# Antibody swaps against a chromo domain protein

The target was a chromo (chromatin organization modifier) domain-containing protein from *Hirsutella rhossiliensis*.

Target, possibly a single domain (residues unprefixed): MQGEKLWAIEAILDSKRTKQKGFQYHILWRGFDLEQATWEPLQNVVNAHIAIRDFEKHSKNKPRPTKQEVQNARLQAQQDVEESEAME

Starting Fv (heavy chain H:, light chain L:, each numbered sequentially): VH: EVQLVQSGAEVKKPGESLKISCQAFGYTFTDFNIEWIRQMPGQGLEWIGLILPAKDMTNYNENFKGQATLSADKSSSTAYLQWSSLKASDTAMYFCARLNARYVGDLYYDYWGQGTMVTVSS VL: DVVMTQTPLSLPVTPGEPASISCTSGQSLVNRYGITLLHWYLQKPGQSPKLLIYKVSDRYSGVPDRFSGSGSGTDFTLKISRVEAEDVGVYFCSQALQVPVTFGQGTKLEIK

The predicted pose of the binder on its target:
Amino acid sequence: MQGEKLWAIEAILDSKRTKQKGFQYHILWRGFDLEQATWEPLQNVVNAHIAIRDFEKHSKNKPRPTKQEVQNARLQAQQDVEESEAME
Amino acid sequence: EVQLVQSGAEVKKPGESLKISCQAFGYTFTDFNIEWIRQMPGQGLEWIGLILPAKDMTNYNENFKGQATLSADKSSSTAYLQWSSLKASDTAMYFCARLNARYVGDLYYDYWGQGTMVTVSS
Amino acid sequence: DVVMTQTPLSLPVTPGEPASISCTSGQSLVNRYGITLLHWYLQKPGQSPKLLIYKVSDRYSGVPDRFSGSGSGTDFTLKISRVEAEDVGVYFCSQALQVPVTFGQGTKLEIK
């Protein structure tokens, strides 16, 4: 179970793309209040497939990540896991 | 293998404070919630609150706001529960537990610490 | 808070006989993805609770198949087809739909 963060997501609330930070999702974390939601880089949530599908179904006018953005995010998530495991 | 190791039992007087540690082994500490649950003698389980160490985010059972404080030290993979101004009714076994969130809907506590018995008596 | 109610609270059982524990929630435990977030834990004497069944009916790794869970919406049941001495302890149902996470009062299973 490698290559992704395992943080408990309640829902994806929004998405955006900016010049500085690229593609991001606005994440409501399970067990936390709405004002504690955070904007996350794609690599932190790239494998939250059920939540992503639900968001895309209900948010047709919001940005979706490109295939390149997804590929880059998967590579970054994999690298983060490998670095964390090596430090153990 | 995954393990949560808690600090040892404590005997306290009313009005004293408490700090319990929960050290994580065998997994990446910042990837999972640590949640705290207590069990008063002969009674059921009561959820205290949670911490997401990667973001230093906490939330609490309303009953314990102002009494319980959760924190984490990422460098030592250790979560802490602090309790201010203990009462005799706070006598309980205190557990830390890891929340499994690998799949949406698998939101269960897969590993628990061994428990820390806290006795508050005059 | 979601209220979780277990019956019975005390369950003396003869070895080899079946056992059944009921858990009722104060509201539906189905999340937005259609998943029912009802779990069962067993706390053996002197131990921490351990996951037994998750998502109503899925047995956790290492749990014998004599344990089964069922139910939907607000009404749930844990069954043990043939009780063994190692099954003694306190059984808790738990809802994970929302915080605070809440538990049933516990059912103490004993050999009589």

All structures and binding effects were computational predictions, with nothing measured experimentally.

## 1. Position H:102

The first design swapped R to D at position H:102, in CDR-H3, and was predicted to be harmless. The arginine had only grazed target M1 and L6, and the aspartate grazed L6 and N47. Nearby H:Y103 gained contacts with K5 and I9 while CDR-H2 lost some, possibly an even trade. The starting design remained the running best.

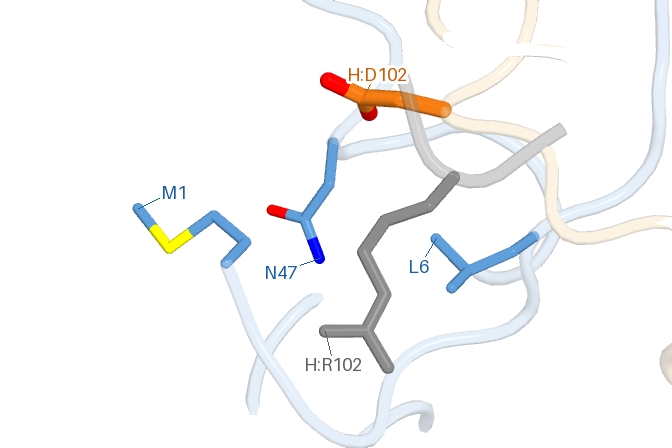
R to D at H:102 near target M1, L6 and N47, with the old side chain gray, the new one orange and the target blue. Dashes in these pictures mark polar contacts in a single prediction; the text follows the consensus of the predictions, so the two can differ.

## 2. Positions H:31 and H:103

Two swaps came together, D to F at position H:31 and Y to D at position H:103. The predicted effect was positive, and this became the running best.

In CDR-H1, H:D31 had hardly reached the target. The phenylalanine lay against the G3–E4–K5 loop and helical V81, and its backbone hydrogen-bonded to that of L6. In CDR-H3, H:Y103 had held no stable contact, whereas the aspartate touched A48 and I50 and hydrogen-bonded to the backbone of H49 and I50. Either swap, or both, could have outweighed the packing lost in CDR-H2.

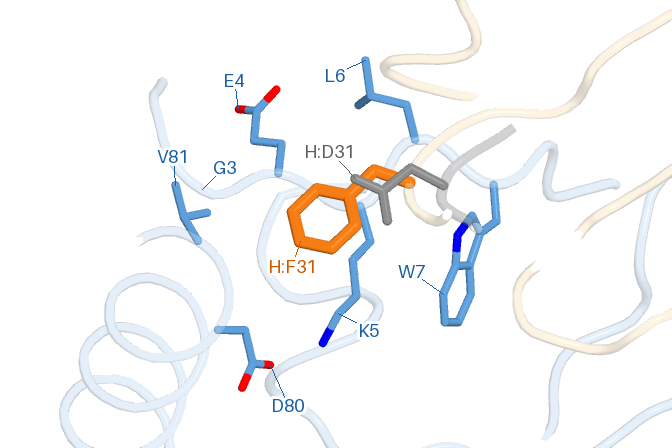
D to F at H:31, with target G3–W7, D80 and V81.

## 3. Positions H:32 and H:52

Swapping F to Y at position H:32 and L to V at position H:52 left the design about as likely to bind, by the model. The tyrosine rested on L6 as the phenylalanine had. In CDR-H2, the valine kept W7 and also met target F32. Both swaps preserved a nonpolar contact surface, which probably explained the tolerance. Neither was kept.

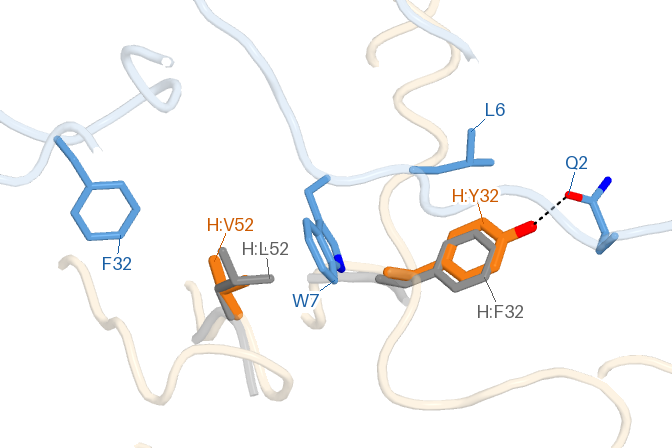
F to Y at H:32 and L to V at H:52, with target Q2, L6, W7 and F32.

## 4. Position H:28

T to I at position H:28 was predicted to be helpful and entered the running best. This CDR-H1 threonine had packed against S84 alone, while isoleucine covered V81, S84 and E85, along one face of the target's C-terminal helix. The larger nonpolar side chain presumably buried more of that face.

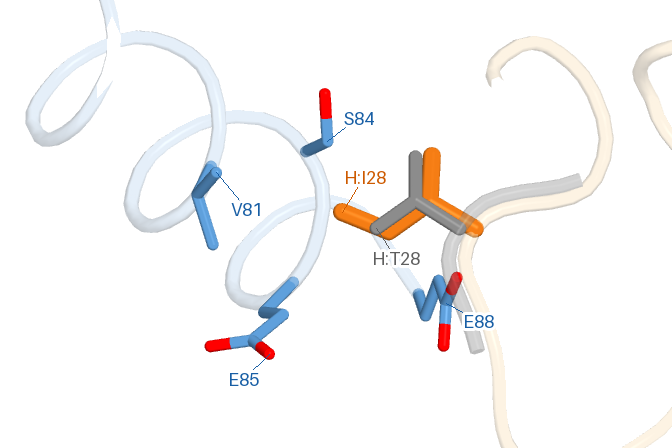
T to I at H:28, with target V81, S84, E85 and E88.

## 5. Positions H:28 and H:104

This design combined I to T at position H:28 with V to P at position H:104. Its predicted effect was negative, so it was dropped. The threonine again reached only S84, giving up V81 and E85. In CDR-H3, the proline touched A51 in place of the valine's I50. Undoing the previous gain probably contributed, and the proline's share remained unknown.

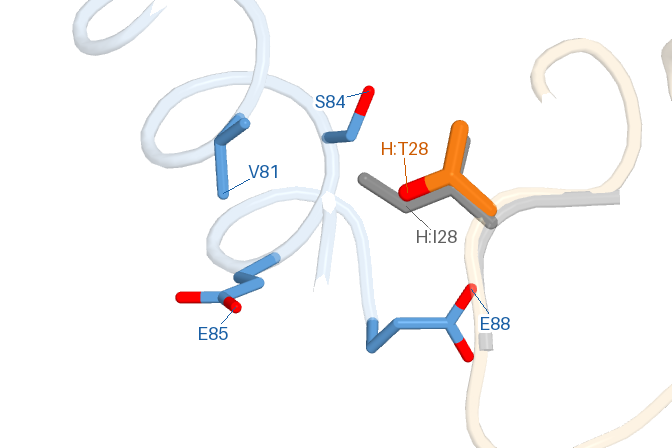
I to T at H:28, with target V81, S84, E85 and E88.

## 6. Position L:30

V to L at position L:30 had essentially no predicted effect. Neither side chain at this CDR-L1 site made lasting contact with the target, so the extra carbon apparently had nothing to bury against. The valine stayed.

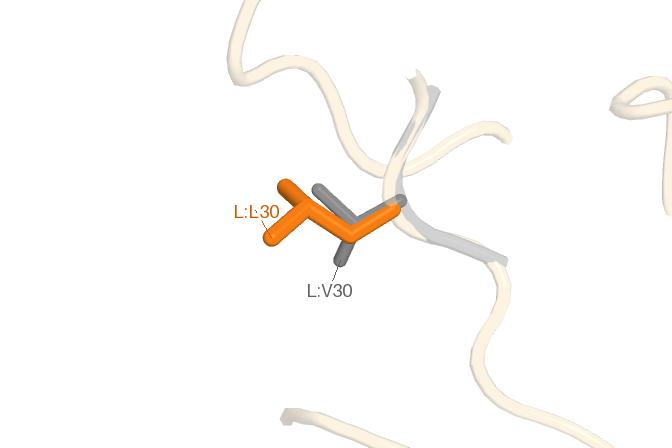
V to L at L:30, with no target residue close enough to draw.

## 7. Positions H:31 and L:101

With F to E at position H:31 and V to E at position L:101, the design was far less likely to bind, by the model, and was discarded.

H:E31 retained the backbone hydrogen bond to L6 but lost the ring's packing on G3, E4, K5 and V81, and H:I28 lost S84. In CDR-L3, L:E101 formed a salt bridge with R30, which the valine had only brushed. That bridge did not rescue the design. Lost packing, or the cost of burying a charge, could have been responsible, but the swaps were not separated.

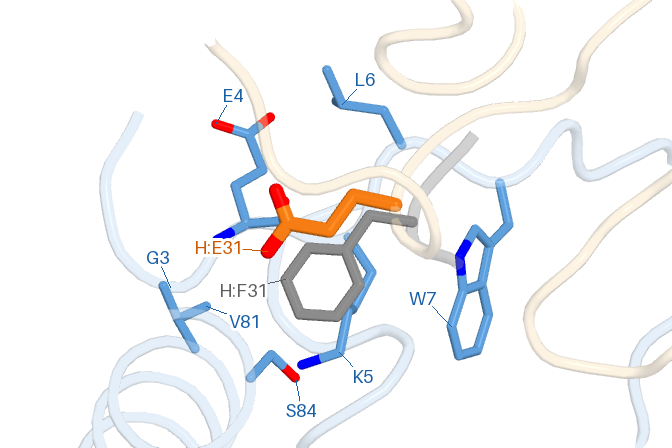
F to E at H:31, with target G3–W7, V81 and S84.

## 8. Position H:31

A single swap, F to L at position H:31, was predicted to be harmful. Leucine kept the contacts with G3, E4 and K5 and the backbone bond to L6, but fell short of V81. Being nonpolar was apparently insufficient here: the ring seemed valuable for spanning both loop and helix. The running best kept phenylalanine.

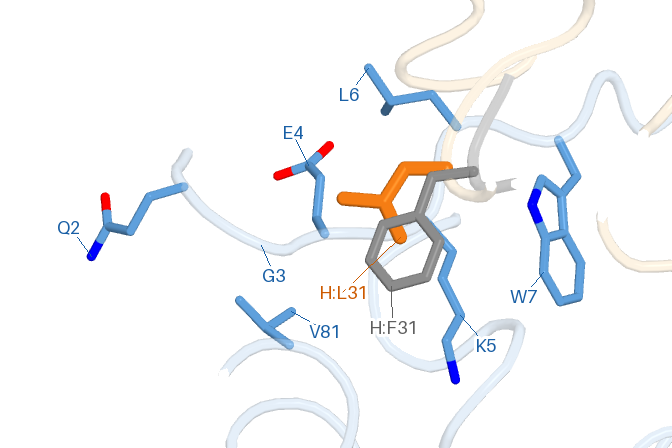
F to L at H:31, with target Q2–W7 and V81.

## 9. Position H:100

The predicted effect of N to Q at position H:100 was neutral. Both amides merely skimmed L6 from CDR-H3, so the longer side chain found no new partner. H:R102 settled against L6 without evident benefit, and the swap was not carried forward.

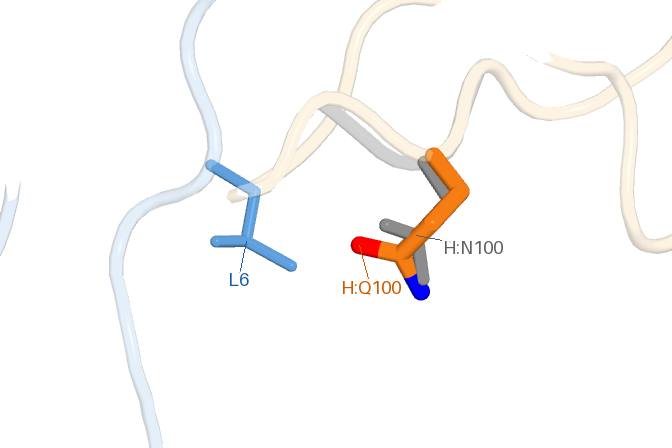
N to Q at H:100, beside target L6.

## 10. Positions H:103 and L:33

D to V at position H:103, together with Y to A at position L:33, was predicted to be very harmful and was set aside.

In the running best, H:D103 hydrogen-bonded to the backbone of H49, I50 and A51, whereas valine only touched A48. In CDR-L1, L:Y33 had hydrogen-bonded to the E10 backbone and leaned on I50 and D54, and alanine retained only I50. Both swaps stripped polar anchors from around the same helix, so neither could be blamed alone.

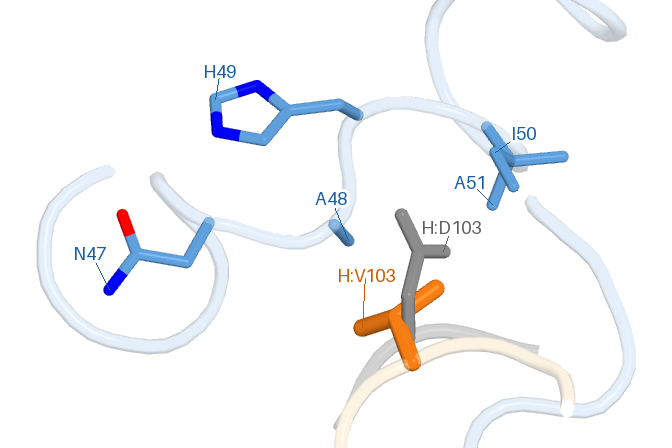
D to V at H:103, with target N47–A51.

## 11. Position H:32

F to D at position H:32 made the design less likely to bind, by the model. The CDR-H1 phenylalanine had packed against L6, while aspartate scarcely reached L6 or W7. Since tyrosine had been tolerated in design 3, the site seemed to need a ring or similar bulk over the leucine, which a short carboxylate could not supply. Phenylalanine was retained.

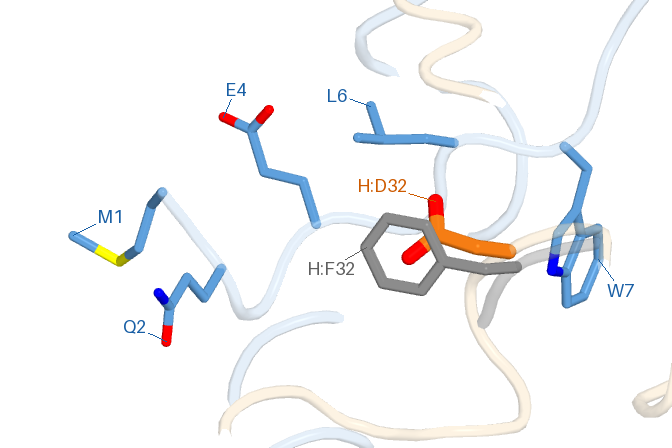
F to D at H:32, with target M1, Q2, E4, L6 and W7.

## 12. Position L:99

V to L at position L:99 was predicted to be harmless but offered no gain. This CDR-L3 residue shifted its packing from G31 to adjacent R30, apparently exchanging one modest loop contact for another. The running best stood.

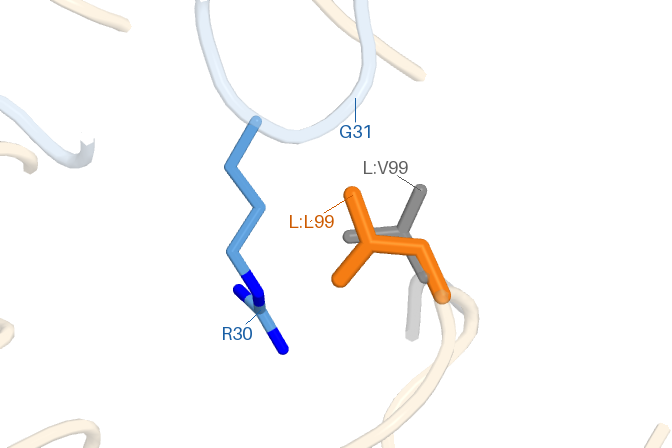
V to L at L:99, with target R30 and G31.

## 13. Position H:103

For D to F at position H:103, the predicted effect was negative. The aspartate's packing and backbone hydrogen bonds around H49–A51 disappeared, and the ring found no stable contact, much like the original tyrosine. An aromatic side chain appeared poorly suited to this site, and the swap was rejected.

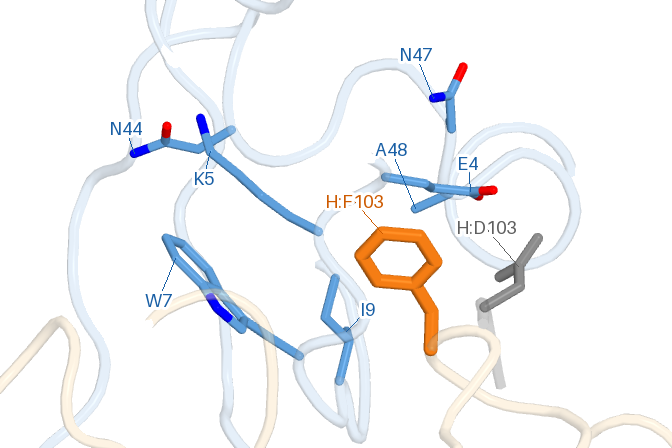
D to F at H:103, with target residues including I9, N44, N47 and A48.

## 14. Position H:103

The swap of D to L at position H:103 was predicted to be harmful. Leucine, close to aspartate in shape, still touched I50 but made none of the hydrogen bonds. H49–A51 begin a helix, where exposed backbone NH groups welcome a carboxylate. Such helix capping would explain why valine, leucine and the aromatic rings all lacked this grip. Aspartate stayed in the running best.

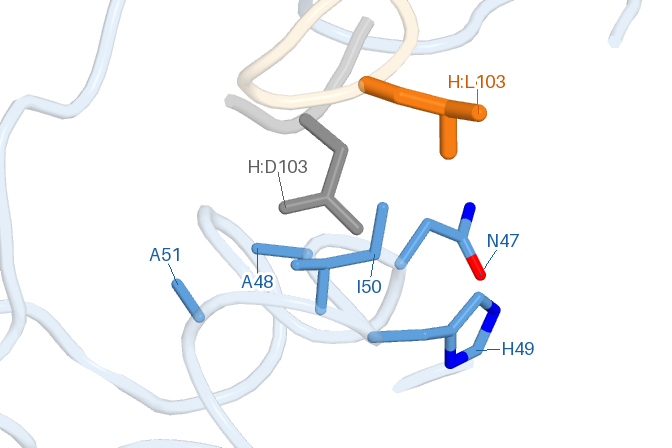
D to L at H:103, with target N47–A51.

## 15. Position L:96

After A to L at position L:96, the design was no more or less likely to bind, by the model. This CDR-L3 residue hydrogen-bonded to R30 through its own backbone both before and after, which probably made side-chain size unimportant. The alanine was kept.

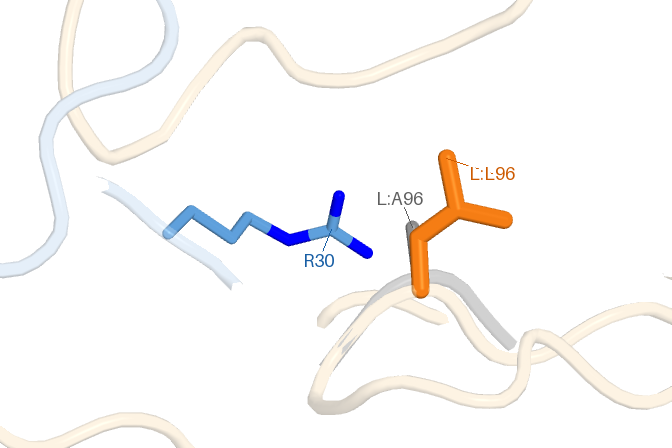
A to L at L:96, beside target R30.

## 16. Position H:99

L to M at position H:99 had a neutral predicted effect and was not adopted. From the base of CDR-H3, leucine had lightly touched L6, A8 and R30, and methionine stayed just as loosely near L6 and R30. A similarly sized nonpolar residue seemed to change little.

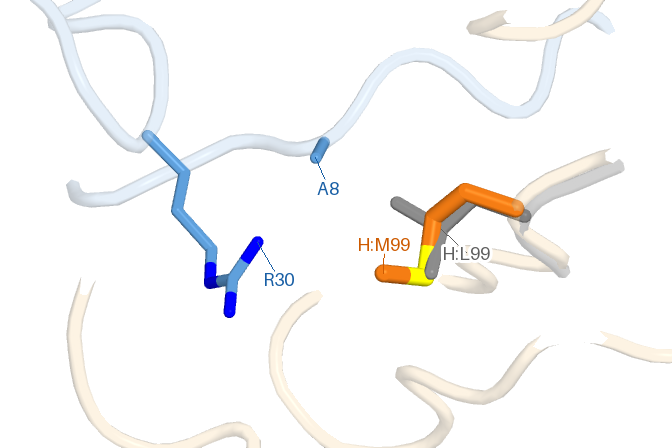
L to M at H:99, with target A8 and R30.

## 17. Position H:53

P to I at position H:53 was predicted to be helpful, and the design became the running best. Neither residue held a stable target contact. Elsewhere in CDR-H2, H:L52 gained packing on W29 while H:M57 lost it. Removing the proline may have let the loop settle differently, but the contacts did not clearly explain the gain.

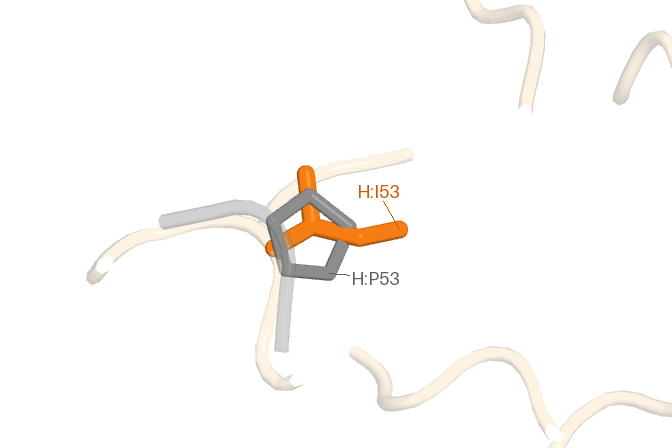
P to I at H:53, with no target residue close enough to draw.

## 18. Positions H:50 and H:55

L to F at position H:50 was paired with K to P at position H:55, both in CDR-H2. The predicted effect was strongly negative, and neither was kept.

H:F50 packed against target F32 just as the leucine had. H:K55 had lain along W7 and W29 and formed a salt bridge with E40, but proline kept only W7. H:D103 also lost its bond to A51. Losing the lysine was a plausible cause, although strain from the proline or crowding by the new ring could not be excluded.

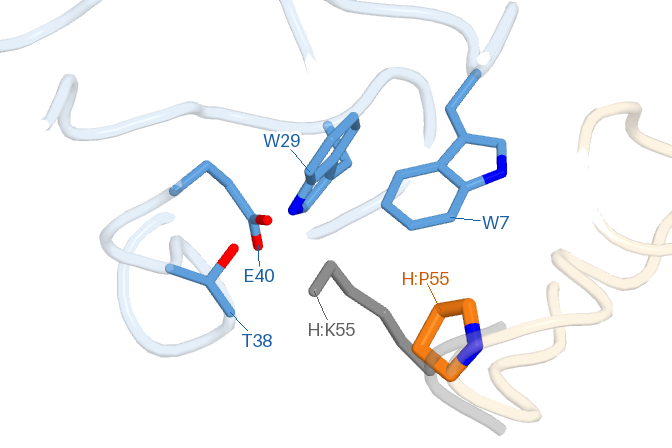
K to P at H:55, with target W7, W29, T38 and E40.

## What the predictions favored

Design 17 was the overall best, and far more likely to bind than the start, by the model. It carried T to I at H:28, D to F at H:31, P to I at H:53 and Y to D at H:103.

Final sequence: VH: EVQLVQSGAEVKKPGESLKISCQAFGYIFTFFNIEWIRQMPGQGLEWIGLILIAKDMTNYNENFKGQATLSADKSSSTAYLQWSSLKASDTAMYFCARLNARDVGDLYYDYWGQGTMVTVSS VL: DVVMTQTPLSLPVTPGEPASISCTSGQSLVNRYGITLLHWYLQKPGQSPKLLIYKVSDRYSGVPDRFSGSGSGTDFTLKISRVEAEDVGVYFCSQALQVPVTFGQGTKLEIK

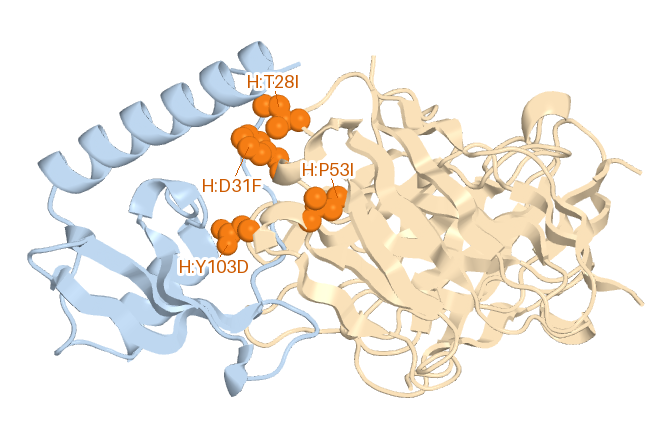
The final complex, with the target pale blue, the binder pale orange and the changed side chains as orange spheres.

The predictions favored a nonpolar CDR-H1: isoleucine at H:28 against the V81–E85 helix face, phenylalanine at H:31 bridging G3–K5 and V81, and an aromatic ring at H:32 over L6. At H:103 they favored a short carboxylate bonding to the H49–A51 backbone. Isoleucine was preferred to proline at H:53, for unclear reasons.

The confidently modelled final interface also included H:K55 reaching across W7 and W29 to E40, H:L52 on the same tryptophans, H:V104 on I9 and I50, and L:Y33 bonded to the E10 backbone. These looked worth preserving in kind, though none was swapped alone.

The predictions argued against smaller or acidic residues at H:31, aspartate at H:32 and nonpolar residues at H:103. Swaps at peripheral sites, or where only the binder's backbone made the contact, brought no predicted gain.